# Recognition of a gamma-butyrobetaine hydroxylase-like domain by an antibody Fv

The surface covered by this antibody consisted of β-strands and adjoining loops, where hydrophobic side chains and accessible backbone lay among acidic and basic residues. It belonged to a gamma-butyrobetaine hydroxylase-like N-terminal domain-containing protein from Ignavibacteriota.

Target sequence: MKPVQIRVIDKKKLFIKWDDETESEIGLEKLRKRCPCATCLAEREKQSKSYIPILNENEVKIININQVGNYAITVTWKDGHNTGIYEYPFLKKLADEK

Starting Fv: VH: QVQLVQSGAEVKKPGSSVKVSCKASGGTLSIYKVSWVRQAPGQGLEWMGWILSKYRRTNYAQKFQGRVIITADESSNTAYMELNSLKSEDTAVYYCAKSVDGWELESDPIHHKFEVIWGQGTMVTVSS VL: DIVLTQTPLSLPVSLGDQASISCRSSQSLVDDDGDTLLHWYLQKPGQSPKLLIYKASNRASGVPDRFSGSGSGTDFTLKISRVEAEDLGVYFCSQTLNDDRYTFGAGTKLELK

Predicted complex (target, then binder):
């Protein structure tokens, strides 16, 4: 399963069309809060289970998306954070949650 | 490449309504803003409104507020523009236009794409 | 609504001339993200408009490099370094600031002397 189209909707959602013609949506706050990079993972491990991060506008605005091999994307956020590698199965998992 | 195909020319009487269709061949309309723009003979371009149909959002030019209804049918990948209470000054070519702003991953290398795809136009003539 | 004023309304040229078209906005077209939402279209006779320049200065796909856009805030210019026969038609500026109510300039007809 690989994406054929990615789009940001209303500055709030990441839309993905997959190669099997199914579609996924992920809220940008969720995408940022679940960033899989080592720094973000370590930060989440230090938080209590009830912690709710507050993100500013620049932390949830996407300015670029780049492909990583044939298996993932990286996202550049307006605050400059760009270290997360979002593998396609992980993106699908995030879209299917809730 | 996506094409937008509009319904055929229409001749209408004053006071009637017209509904013009805009069908996309390939590519989804519902996640993109689809605008309607008209051009009276020998005149400039006049934006009427847009729809973002997946999220049930519309926006209309003040001039057409209350007379224009823009809708879409996701199952047929078709947008519609209905203009009511037609007057002779509504004689124009009516265009639909799809605004594209996103990343295409089938392209190698991946790149951000910005384009606007226009339908061929639909002539609507209002005459008494 | 945002008013776009184009000058000149008619621009007679000879092939090979440099051409310059102005668009002035009644208010700034810079959004919160720093993007300038001013675009240029060419409409040839009997055809739909075609995007030339987006966000003030970016050439659309397939547009020759003899076309360039410049400007910021409220004042914008489209330049054609050497006019070719295929460049004749009507040029429109357009704004899409904040995806609110879009507007067009009145158009500039580029035509042979």
């Amino acid at each position: 399963m690989k994406p054929v189209q990615i789009r940001v909707i209303d500055k709030k959602k990441l839309f993905i069309k997959w190669d099997d013609e199914t579609e996924s949506e992920i809220g940008l706050e969720k995408l940022r809060k679940r960033c899989p990079c080592a720094t973000c993972l370590a930060e989440r491990e230090k938080q209590s289970k009830s912690y709710i991060p507050i993100l500013n506008e620049n932390e949830v605005k996407i300015i670029n998306i780049n492909q990583v091999g044939n298996y993932a994307i990286t996202v550049t956020w307006k605050d400059g954070h760009n270290t997360g590698i979002y593998e396609y199965p992980f993106l699908k998992k995030l879209a299917d949650e809730k | 490449q996506v094409q937008l195909v509009q319904s055929g020319a229409e001749v209408k009487k004053p006071g009637s309504s017209v509904k013009v269709s805009c069908k996309a061949s390939g590519g989804t309309l519902s996640i993109y803003k689809v605008s309607w723009v008209r051009q009276a003979p020998g005149q400039g371009l006049e934006w009427m409104g847009w729809i973002l149909s997946k999220y049930r959002r519309t926006n209309y030019a003040q001039k057409f507020q209350g007379r224009v209804i823009i809708t879409a049918d996701e199952s047929s990948n078709t947008a519609y523009m209905e203009l009511n209470s037609l007057k002779s000054e509504d004689t124009a070519v009516y265009y639909c236009a799809k605004s594209v702003d996103g990343w295409e991953l089938e392209s190698d290398p991946i790149h951000h794409k910005f384009e606007v795809i226009w339908g061929q136009g639909t002539m609507v003539t209002v005459s008494s | 609504d945002i008013v776009l004023t184009q000058t000149p309304l008619s621009l007679p040229v000879s092939l090979g001339d440099q051409a310059s078209i102005s668009c002035r906005s009644s208010q700034s077209l810079v959004d919160d993200d720093g993007d300038t939402l001013l675009h240029w279209y060419l409409q040839k006779p009997g055809q739909s408009p075609k995007l030339l320049i987006y966000k003030a200065s970016n050439r659309a796909s397939g547009v020759p490099d003899r076309f360039s856009g410049s400007g910021s805030g409220t004042d914008f210019t489209l330049k054609i370094s050497r006019v070719e026969a295929e460049d004749l038609g009507v040029y429109f500026c357009s704004q899409t600031l904040n995806d609110d109510r879009y507007t067009f300039g009145a158009g500039t007809k580029l035509e042979l002397k």

Residues were numbered sequentially along each chain, not by an antibody convention. All structures and binding outcomes came from computation, and none was measured.

At the outset, the first two heavy-chain binding loops covered target Gln5, Arg7, Ile9, Asp10, Phe15 and Glu25. The third, CDR-H3, paired with the backbone of target Val4 and Ile6, while the light chain reached target Lys11 and Lys61. Each design was compared with the best so far, called the working design.

## 1. Heavy-chain I31W

Heavy-chain Ile31, in CDR-H1, rested against target Phe15 and made a backbone hydrogen bond to Arg7. Its replacement by tryptophan was predicted to improve binding greatly, and the variant became the working design.

Trp31 kept both contacts, extended over target Glu23 and Glu25, and hydrogen-bonded to Glu23. Heavy-chain Thr28 also gained a bond to Glu23, although heavy-chain Asp101 lost its backbone bond to Arg7. The indole probably suited this site because it combined a broad packing face with a hydrogen-bond donor.

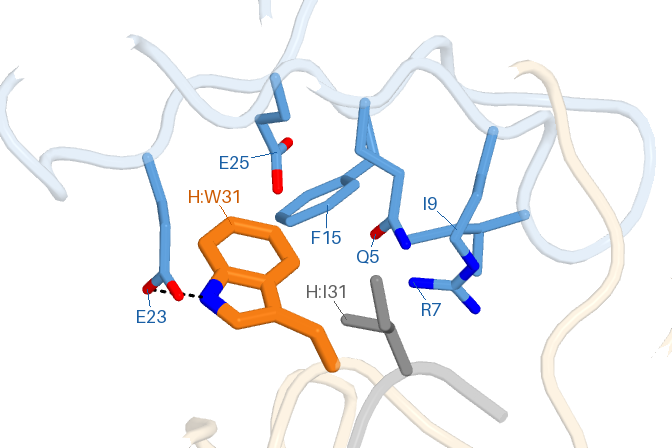
Heavy-chain I31W, with the old side chain in gray, the new one in orange, and target residues including Arg7, Phe15, Glu23 and Glu25 in blue. Each close-up shows one of several predicted models, with close polar atoms joined by dashes; the text follows the consensus of the predictions, so the two can differ.

## 2. Light-chain D32R

Arginine replaced light-chain Asp32, a CDR-L1 residue with a backbone hydrogen bond to target Lys78. Computed binding went down, and the replacement was not kept.

Arg32 formed a salt bridge with target Glu57, and light-chain Asp35 gained one with Lys61. However, the Lys78 bond disappeared, as did the packing of heavy-chain Ile110 against target Ile65. In this background, the new ion pairs apparently did not repay the losses.

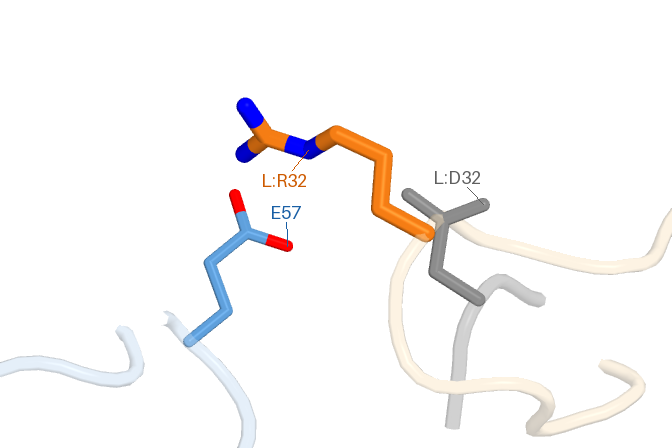
Light-chain D32R beside target Glu57.

## 3. Heavy-chain T28H and light-chain D32R

The same replacement of light-chain Asp32, the partner of target Lys78, was combined with histidine in place of heavy-chain Thr28, which hydrogen-bonded to target Glu23. The pair was disfavored by the calculation, leaving the working design unchanged.

His28 preserved the bond to Glu23 and added packing, while Arg32 again exchanged Lys78 for Glu57. Heavy-chain Tyr55 no longer lay against target Glu25. Whatever the histidine contributed, it did not rescue the arginine variant.

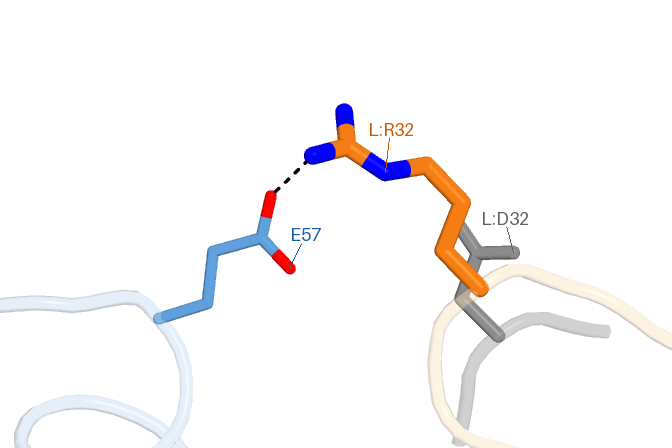
Light-chain D32R, from the double replacement, with target Glu57.

## 4. Heavy-chain Y55R and light-chain D33N

Heavy-chain Tyr55, in CDR-H2, lay against target Ile9 and Glu25 and hydrogen-bonded to the latter. Light-chain Asp33 formed salt bridges with target Lys11 and Lys61. Replacing them with arginine and asparagine, respectively, was predicted to be strongly deleterious, and neither change was retained.

The complex could not be modelled reliably. Removing an aromatic face and neutralizing a charge between two lysines were both plausible causes, but their effects could not be separated.

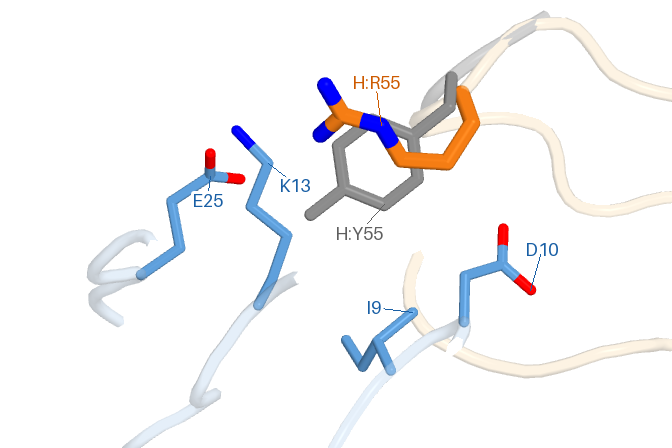
Heavy-chain Y55R, superimposed on the earlier design's pose, with target Ile9, Asp10, Lys13 and Glu25.

## 5. Heavy-chain W31H and R57N

Histidine replaced heavy-chain Trp31, which spanned target Phe15, Glu23 and Glu25, and asparagine replaced heavy-chain Arg57, which paired with target Asp10. This design was far inferior by the score and was set aside.

His31 retained only the Arg7 backbone bond and the Phe15 contact, much like the original isoleucine. Asn57 scarcely reached Asp10, and heavy-chain Thr28 lost its bond to Glu23. The smaller ring and the missing positive charge may both have mattered.

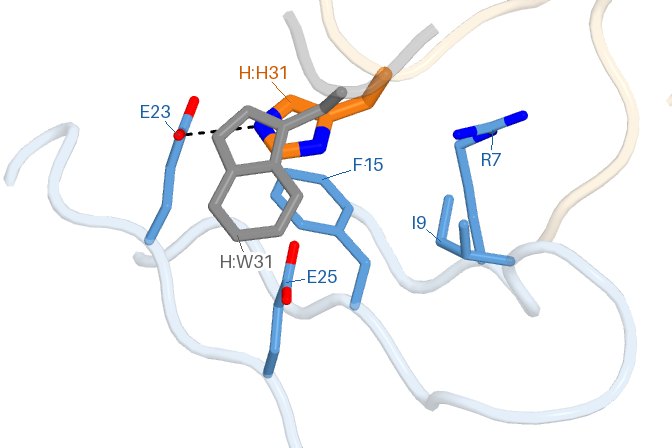
Heavy-chain W31H among target Arg7, Ile9, Phe15, Glu23 and Glu25.

## 6. Heavy-chain T28H and light-chain D32T

Heavy-chain Thr28, bonded to target Glu23, again became histidine, while light-chain Asp32, with its backbone bond to target Lys78, became threonine. Computed binding went up, and both replacements entered the working design.

His28 both packed against and hydrogen-bonded to Glu23, and Thr32 hydrogen-bonded to target Glu57. Since design 3 differed only at light-chain position 32, threonine was preferred to arginine in this setting. A small neutral donor may have been easier to accommodate beside Glu57. The histidine's own share remained unresolved.

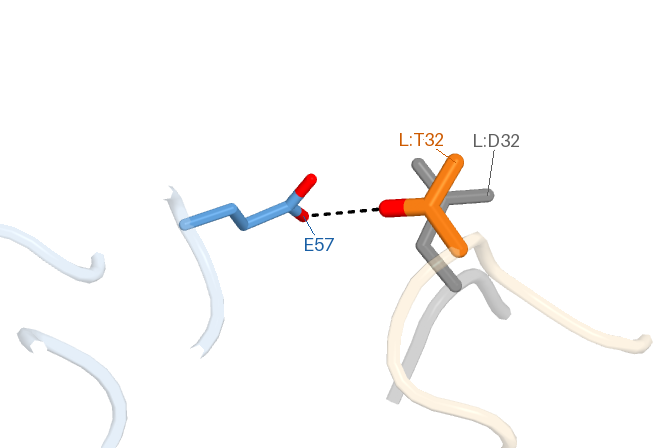
Light-chain D32T beside target Glu57.

## 7. Heavy-chain H112Y

Heavy-chain His112, in CDR-H3, had no persistent contact with the target. Tyrosine at this position was strongly disfavored by the calculation, so histidine stayed.

No dependable binding geometry emerged, and direct contacts did not explain the result. One possibility was that His112 supported the conformation of the long loop.

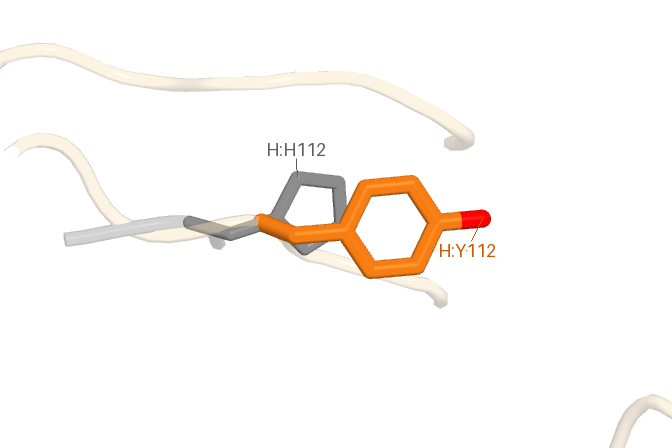
Heavy-chain H112Y, with no target residue near enough to be shown.

## 8. Heavy-chain D108G and light-chain T32R

Glycine replaced heavy-chain Asp108, a CDR-H3 residue without a stable target partner, and arginine replaced light-chain Thr32, which hydrogen-bonded to target Glu57. The combination was superior by the score and became the working design.

Arg32 formed a salt bridge with Glu57, whereas Gly108 only grazed target Gln67. This sequence differed from the disfavored design 3 solely by D108G, so glycine was beneficial in that background. Its slight contact hardly explained why, though greater backbone freedom or the removal of a charge might have helped. Arginine itself was not shown to be an improvement over threonine.

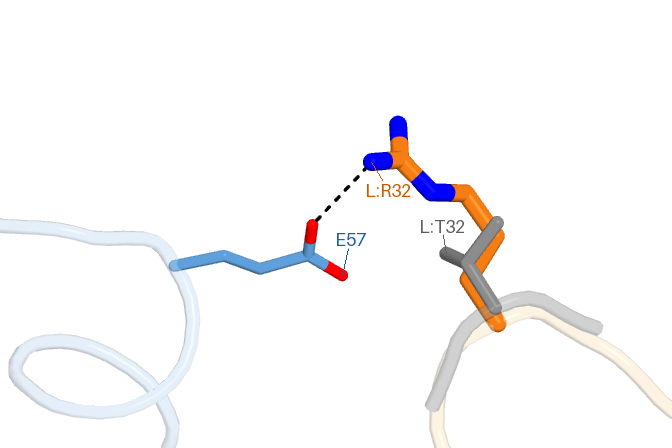
Light-chain T32R beside target Glu57.

## 9. Heavy-chain L105R

Heavy-chain Leu105, in CDR-H3, nestled among target Pro3, Val4, Gln5, Ile6 and Gln67, with a main-chain hydrogen bond to Val4. Replacement by arginine was predicted to impair binding severely, and leucine was retained.

Arg105 bonded to the backbone of Pro3, but its main-chain pairing shifted to Ile6 and its packing narrowed to Ile6 and Gln67. Despite some new packing elsewhere, heavy-chain His28 and Trp31 both lost their bonds to target Glu23. A long, charged side chain in this largely nonpolar site seemed to have displaced the antibody.

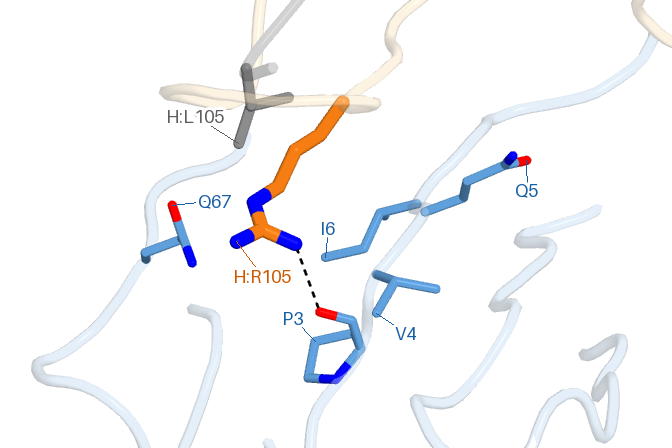
Heavy-chain L105R, with the old binder superimposed on the new pose, near target Pro3, Val4, Gln5, Ile6 and Gln67.

## 10. Heavy-chain H28T and K33N

In CDR-H1, His28, which contacted target Glu23, reverted to threonine, and Lys33, which formed a salt bridge with target Asp10, became asparagine. Computed binding went down sharply, and the working design stood.

Thr28 made only marginal contact with Glu23, and Asn33 found no lasting partner. The packing of heavy-chain Tyr55 against target Glu25 and the bridge from light-chain Arg32 to target Glu57 also vanished. Loosening several contacts with acidic residues at once probably accounted for the decline.

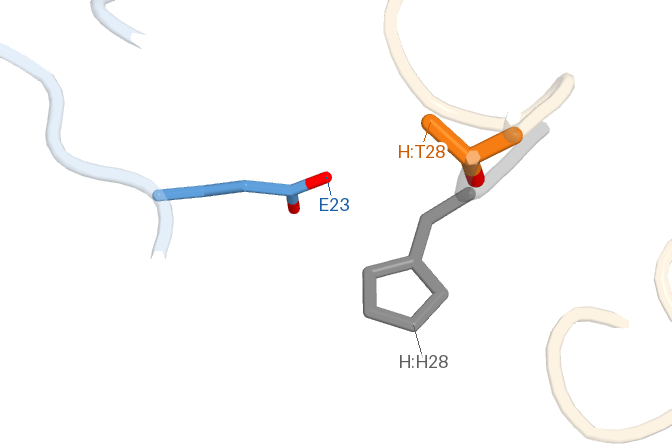
Heavy-chain H28T beside target Glu23.

## 11. Heavy-chain V100I and G102K

Two lightly engaged CDR-H3 residues were enlarged: Val100, near target Gln5 and Arg7, became isoleucine, and Gly102, near target Ile6 and Arg7, became lysine. The design was inferior by the score and was not adopted.

Ile100 only brushed Arg7. Lys102 packed against Gln5 and Arg7, but heavy-chain Glu104 lost its hydrogen bond to Gln5. Crowding, or a positive charge beside Arg7, may have outweighed the added contact.

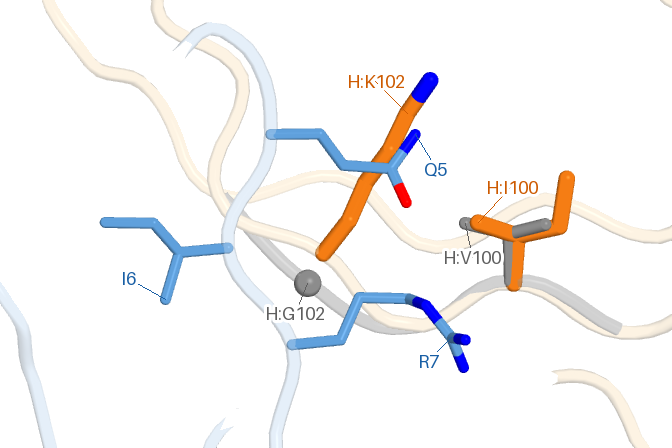
Heavy-chain G102K and V100I with target Gln5, Ile6 and Arg7.

## 12. Heavy-chain Y55R and light-chain D33E

Arginine replaced heavy-chain Tyr55, which now covered target Ile9, Lys13 and Glu25. Glutamate replaced light-chain Asp33, which bridged target Lys11 and Lys61, made a backbone bond to Lys78 and lay near the like-charged Glu57. Together they were predicted to be highly deleterious, and both were discarded.

Arg55 paired with Glu25 but gave up the ring's packing and approached the positive Lys13. Glu33 touched Lys11 and Lys61 yet bridged only Lys11, and the Lys78 bond was lost. New contacts from light-chain Asp35 to Lys61 and heavy-chain Trp103 to target Ile62 did not compensate. Side-chain shape and neighboring charges likely mattered alongside simple charge pairing.

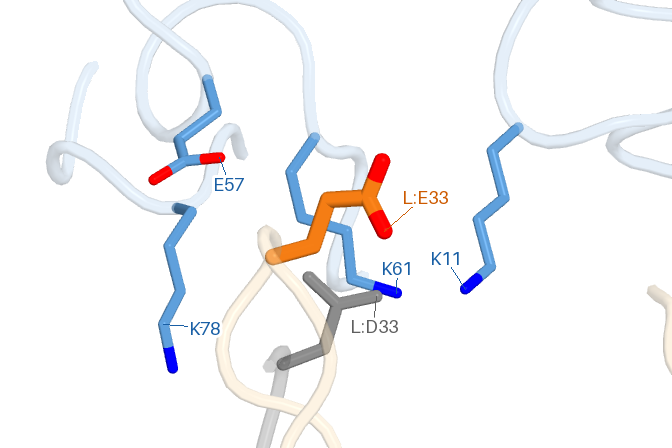
Light-chain D33E among target Lys11, Glu57, Lys61 and Lys78.

## 13. Light-chain D31N and R32F

Light-chain Asp31 and Arg32 formed salt bridges with target Lys11 and Glu57, respectively. Their replacement by asparagine and phenylalanine was heavily disfavored by the calculation and was not carried forward.

Asn31 hardly met Lys11, and Phe32 leaned on target Lys61. Hydrogen bonds from heavy-chain His28 to target Glu23 and heavy-chain Glu104 to target Gln5 were also lost. Aromatic packing appeared a poor substitute for the ion pairs on this charged patch.

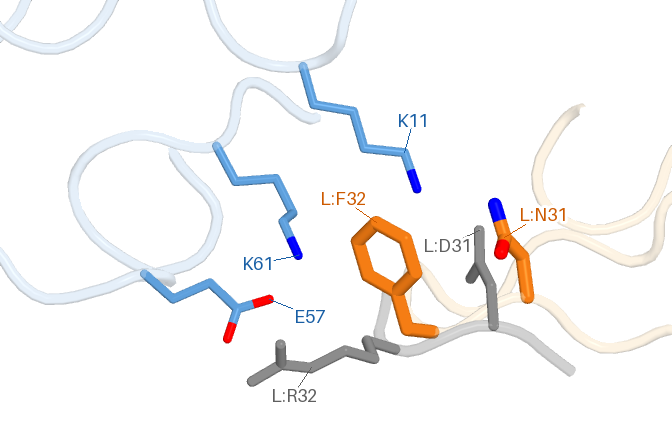
Light-chain R32F and D31N with target Lys11, Glu57 and Lys61.

## 14. Heavy-chain W103D and light-chain D33Y

Heavy-chain Trp103 paired with the backbone of target Ile6, lay against Ile6, Asn64 and Ile65, and hydrogen-bonded to Asn64. It became aspartate, while light-chain Asp33, between target Lys11 and Lys61, became tyrosine. Computed binding fell steeply, and both original residues stayed.

The antibody could not be placed with confidence. Putting a small anion against hydrophobic residues and removing the lysines' shared partner could each have contributed.

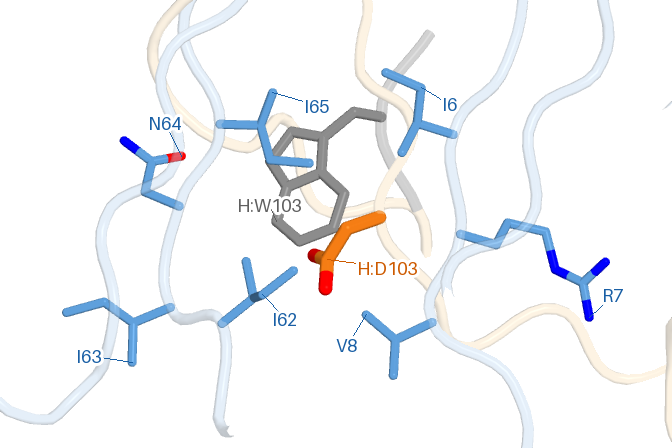
Heavy-chain W103D, superimposed on the earlier design's pose, with target residues including Ile6, Asn64 and Ile65.

## 15. Heavy-chain L52T and E104Y

Threonine replaced heavy-chain Leu52, a CDR-H2 residue resting against target Asp10, and tyrosine replaced heavy-chain Glu104, which hydrogen-bonded to target Gln5. The design was much inferior by the score and was dropped.

Thr52 lost regular contact with the target, and Tyr104 touched Gln5 without bonding to it. Light-chain Asp35 gained a bridge to target Lys61, but heavy-chain His28, Trp31 and Tyr55 each lost an interaction with target Glu23 or Glu25. The disturbance thus seemed to spread beyond the replaced residues.

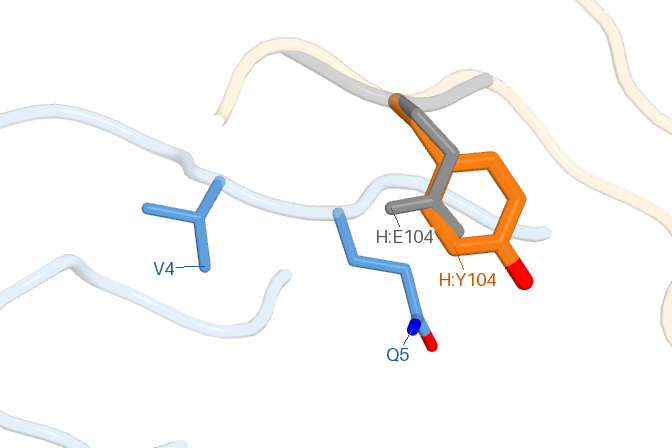
Heavy-chain E104Y with target Val4 and Gln5.

## 16. Light-chain D33E and D35I

Light-chain Asp33, the partner of target Lys11 and Lys61, was lengthened to glutamate, and light-chain Asp35, at the fringe of Lys61, became isoleucine. The pair was predicted to impair binding greatly and was not kept.

The calculation yielded no trustworthy arrangement of the complex. In design 12, Asp35 had bridged Lys61 when Glu33 did not, so isoleucine may have removed that alternative.

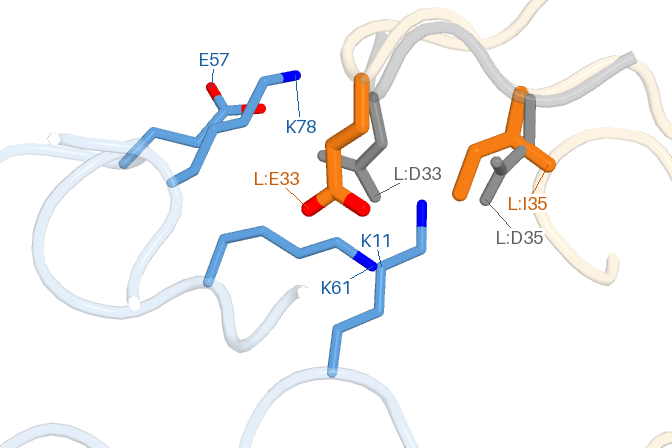
Light-chain D33E and D35I, superimposed on the earlier design's pose, with target Lys11, Glu57, Lys61 and Lys78.

## The resulting antibody and the target's preferences

Design 8 was the best overall, with a confidently modelled interface and predicted binding far above that of the starting Fv. It carried heavy-chain T28H, I31W and D108G and light-chain D32R.

Final Fv: VH: QVQLVQSGAEVKKPGSSVKVSCKASGGHLSWYKVSWVRQAPGQGLEWMGWILSKYRRTNYAQKFQGRVIITADESSNTAYMELNSLKSEDTAVYYCAKSVDGWELESGPIHHKFEVIWGQGTMVTVSS VL: DIVLTQTPLSLPVSLGDQASISCRSSQSLVDRDGDTLLHWYLQKPGQSPKLLIYKASNRASGVPDRFSGSGSGTDFTLKISRVEAEDLGVYFCSQTLNDDRYTFGAGTKLELK

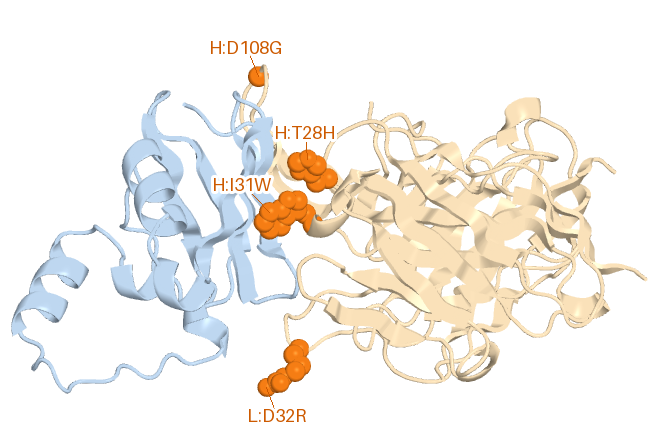
The whole final complex, with the target in pale blue, the antibody in pale orange and the side chains that differed from the start as orange spheres.

Over the target's strands, the predictions favored large aromatic and aliphatic side chains. The clearest cases were heavy-chain Trp31, reaching from target Phe15 to Glu23 and Glu25, and heavy-chain Leu105 beside target Pro3, Val4 and Ile6. Paired replacements gave less direct support to heavy-chain Trp103 against target Ile6 and Ile65, and to heavy-chain Tyr55 across target Ile9 and Glu25.

Around this core, the favored design matched polar groups closely. Heavy-chain Lys33 and Arg57 met target Asp10, while heavy-chain His28 and Glu104 bonded to target Glu23 and Gln5. Light-chain Asp31 and Asp33 served the target's Lys11 and Lys61 patch. Light-chain position 32 offered a donor to target Glu57, although arginine there was favored only alongside heavy-chain Gly108.

The predictions argued against putting charge into the nonpolar contacts of CDR-H3, and against combinations that shrank the aromatic residues, neutralized the salt bridges or altered light-chain Asp33. They also disfavored added bulk at heavy-chain position 112, or at 100 and 102 together, even though those residues had little contact with the target.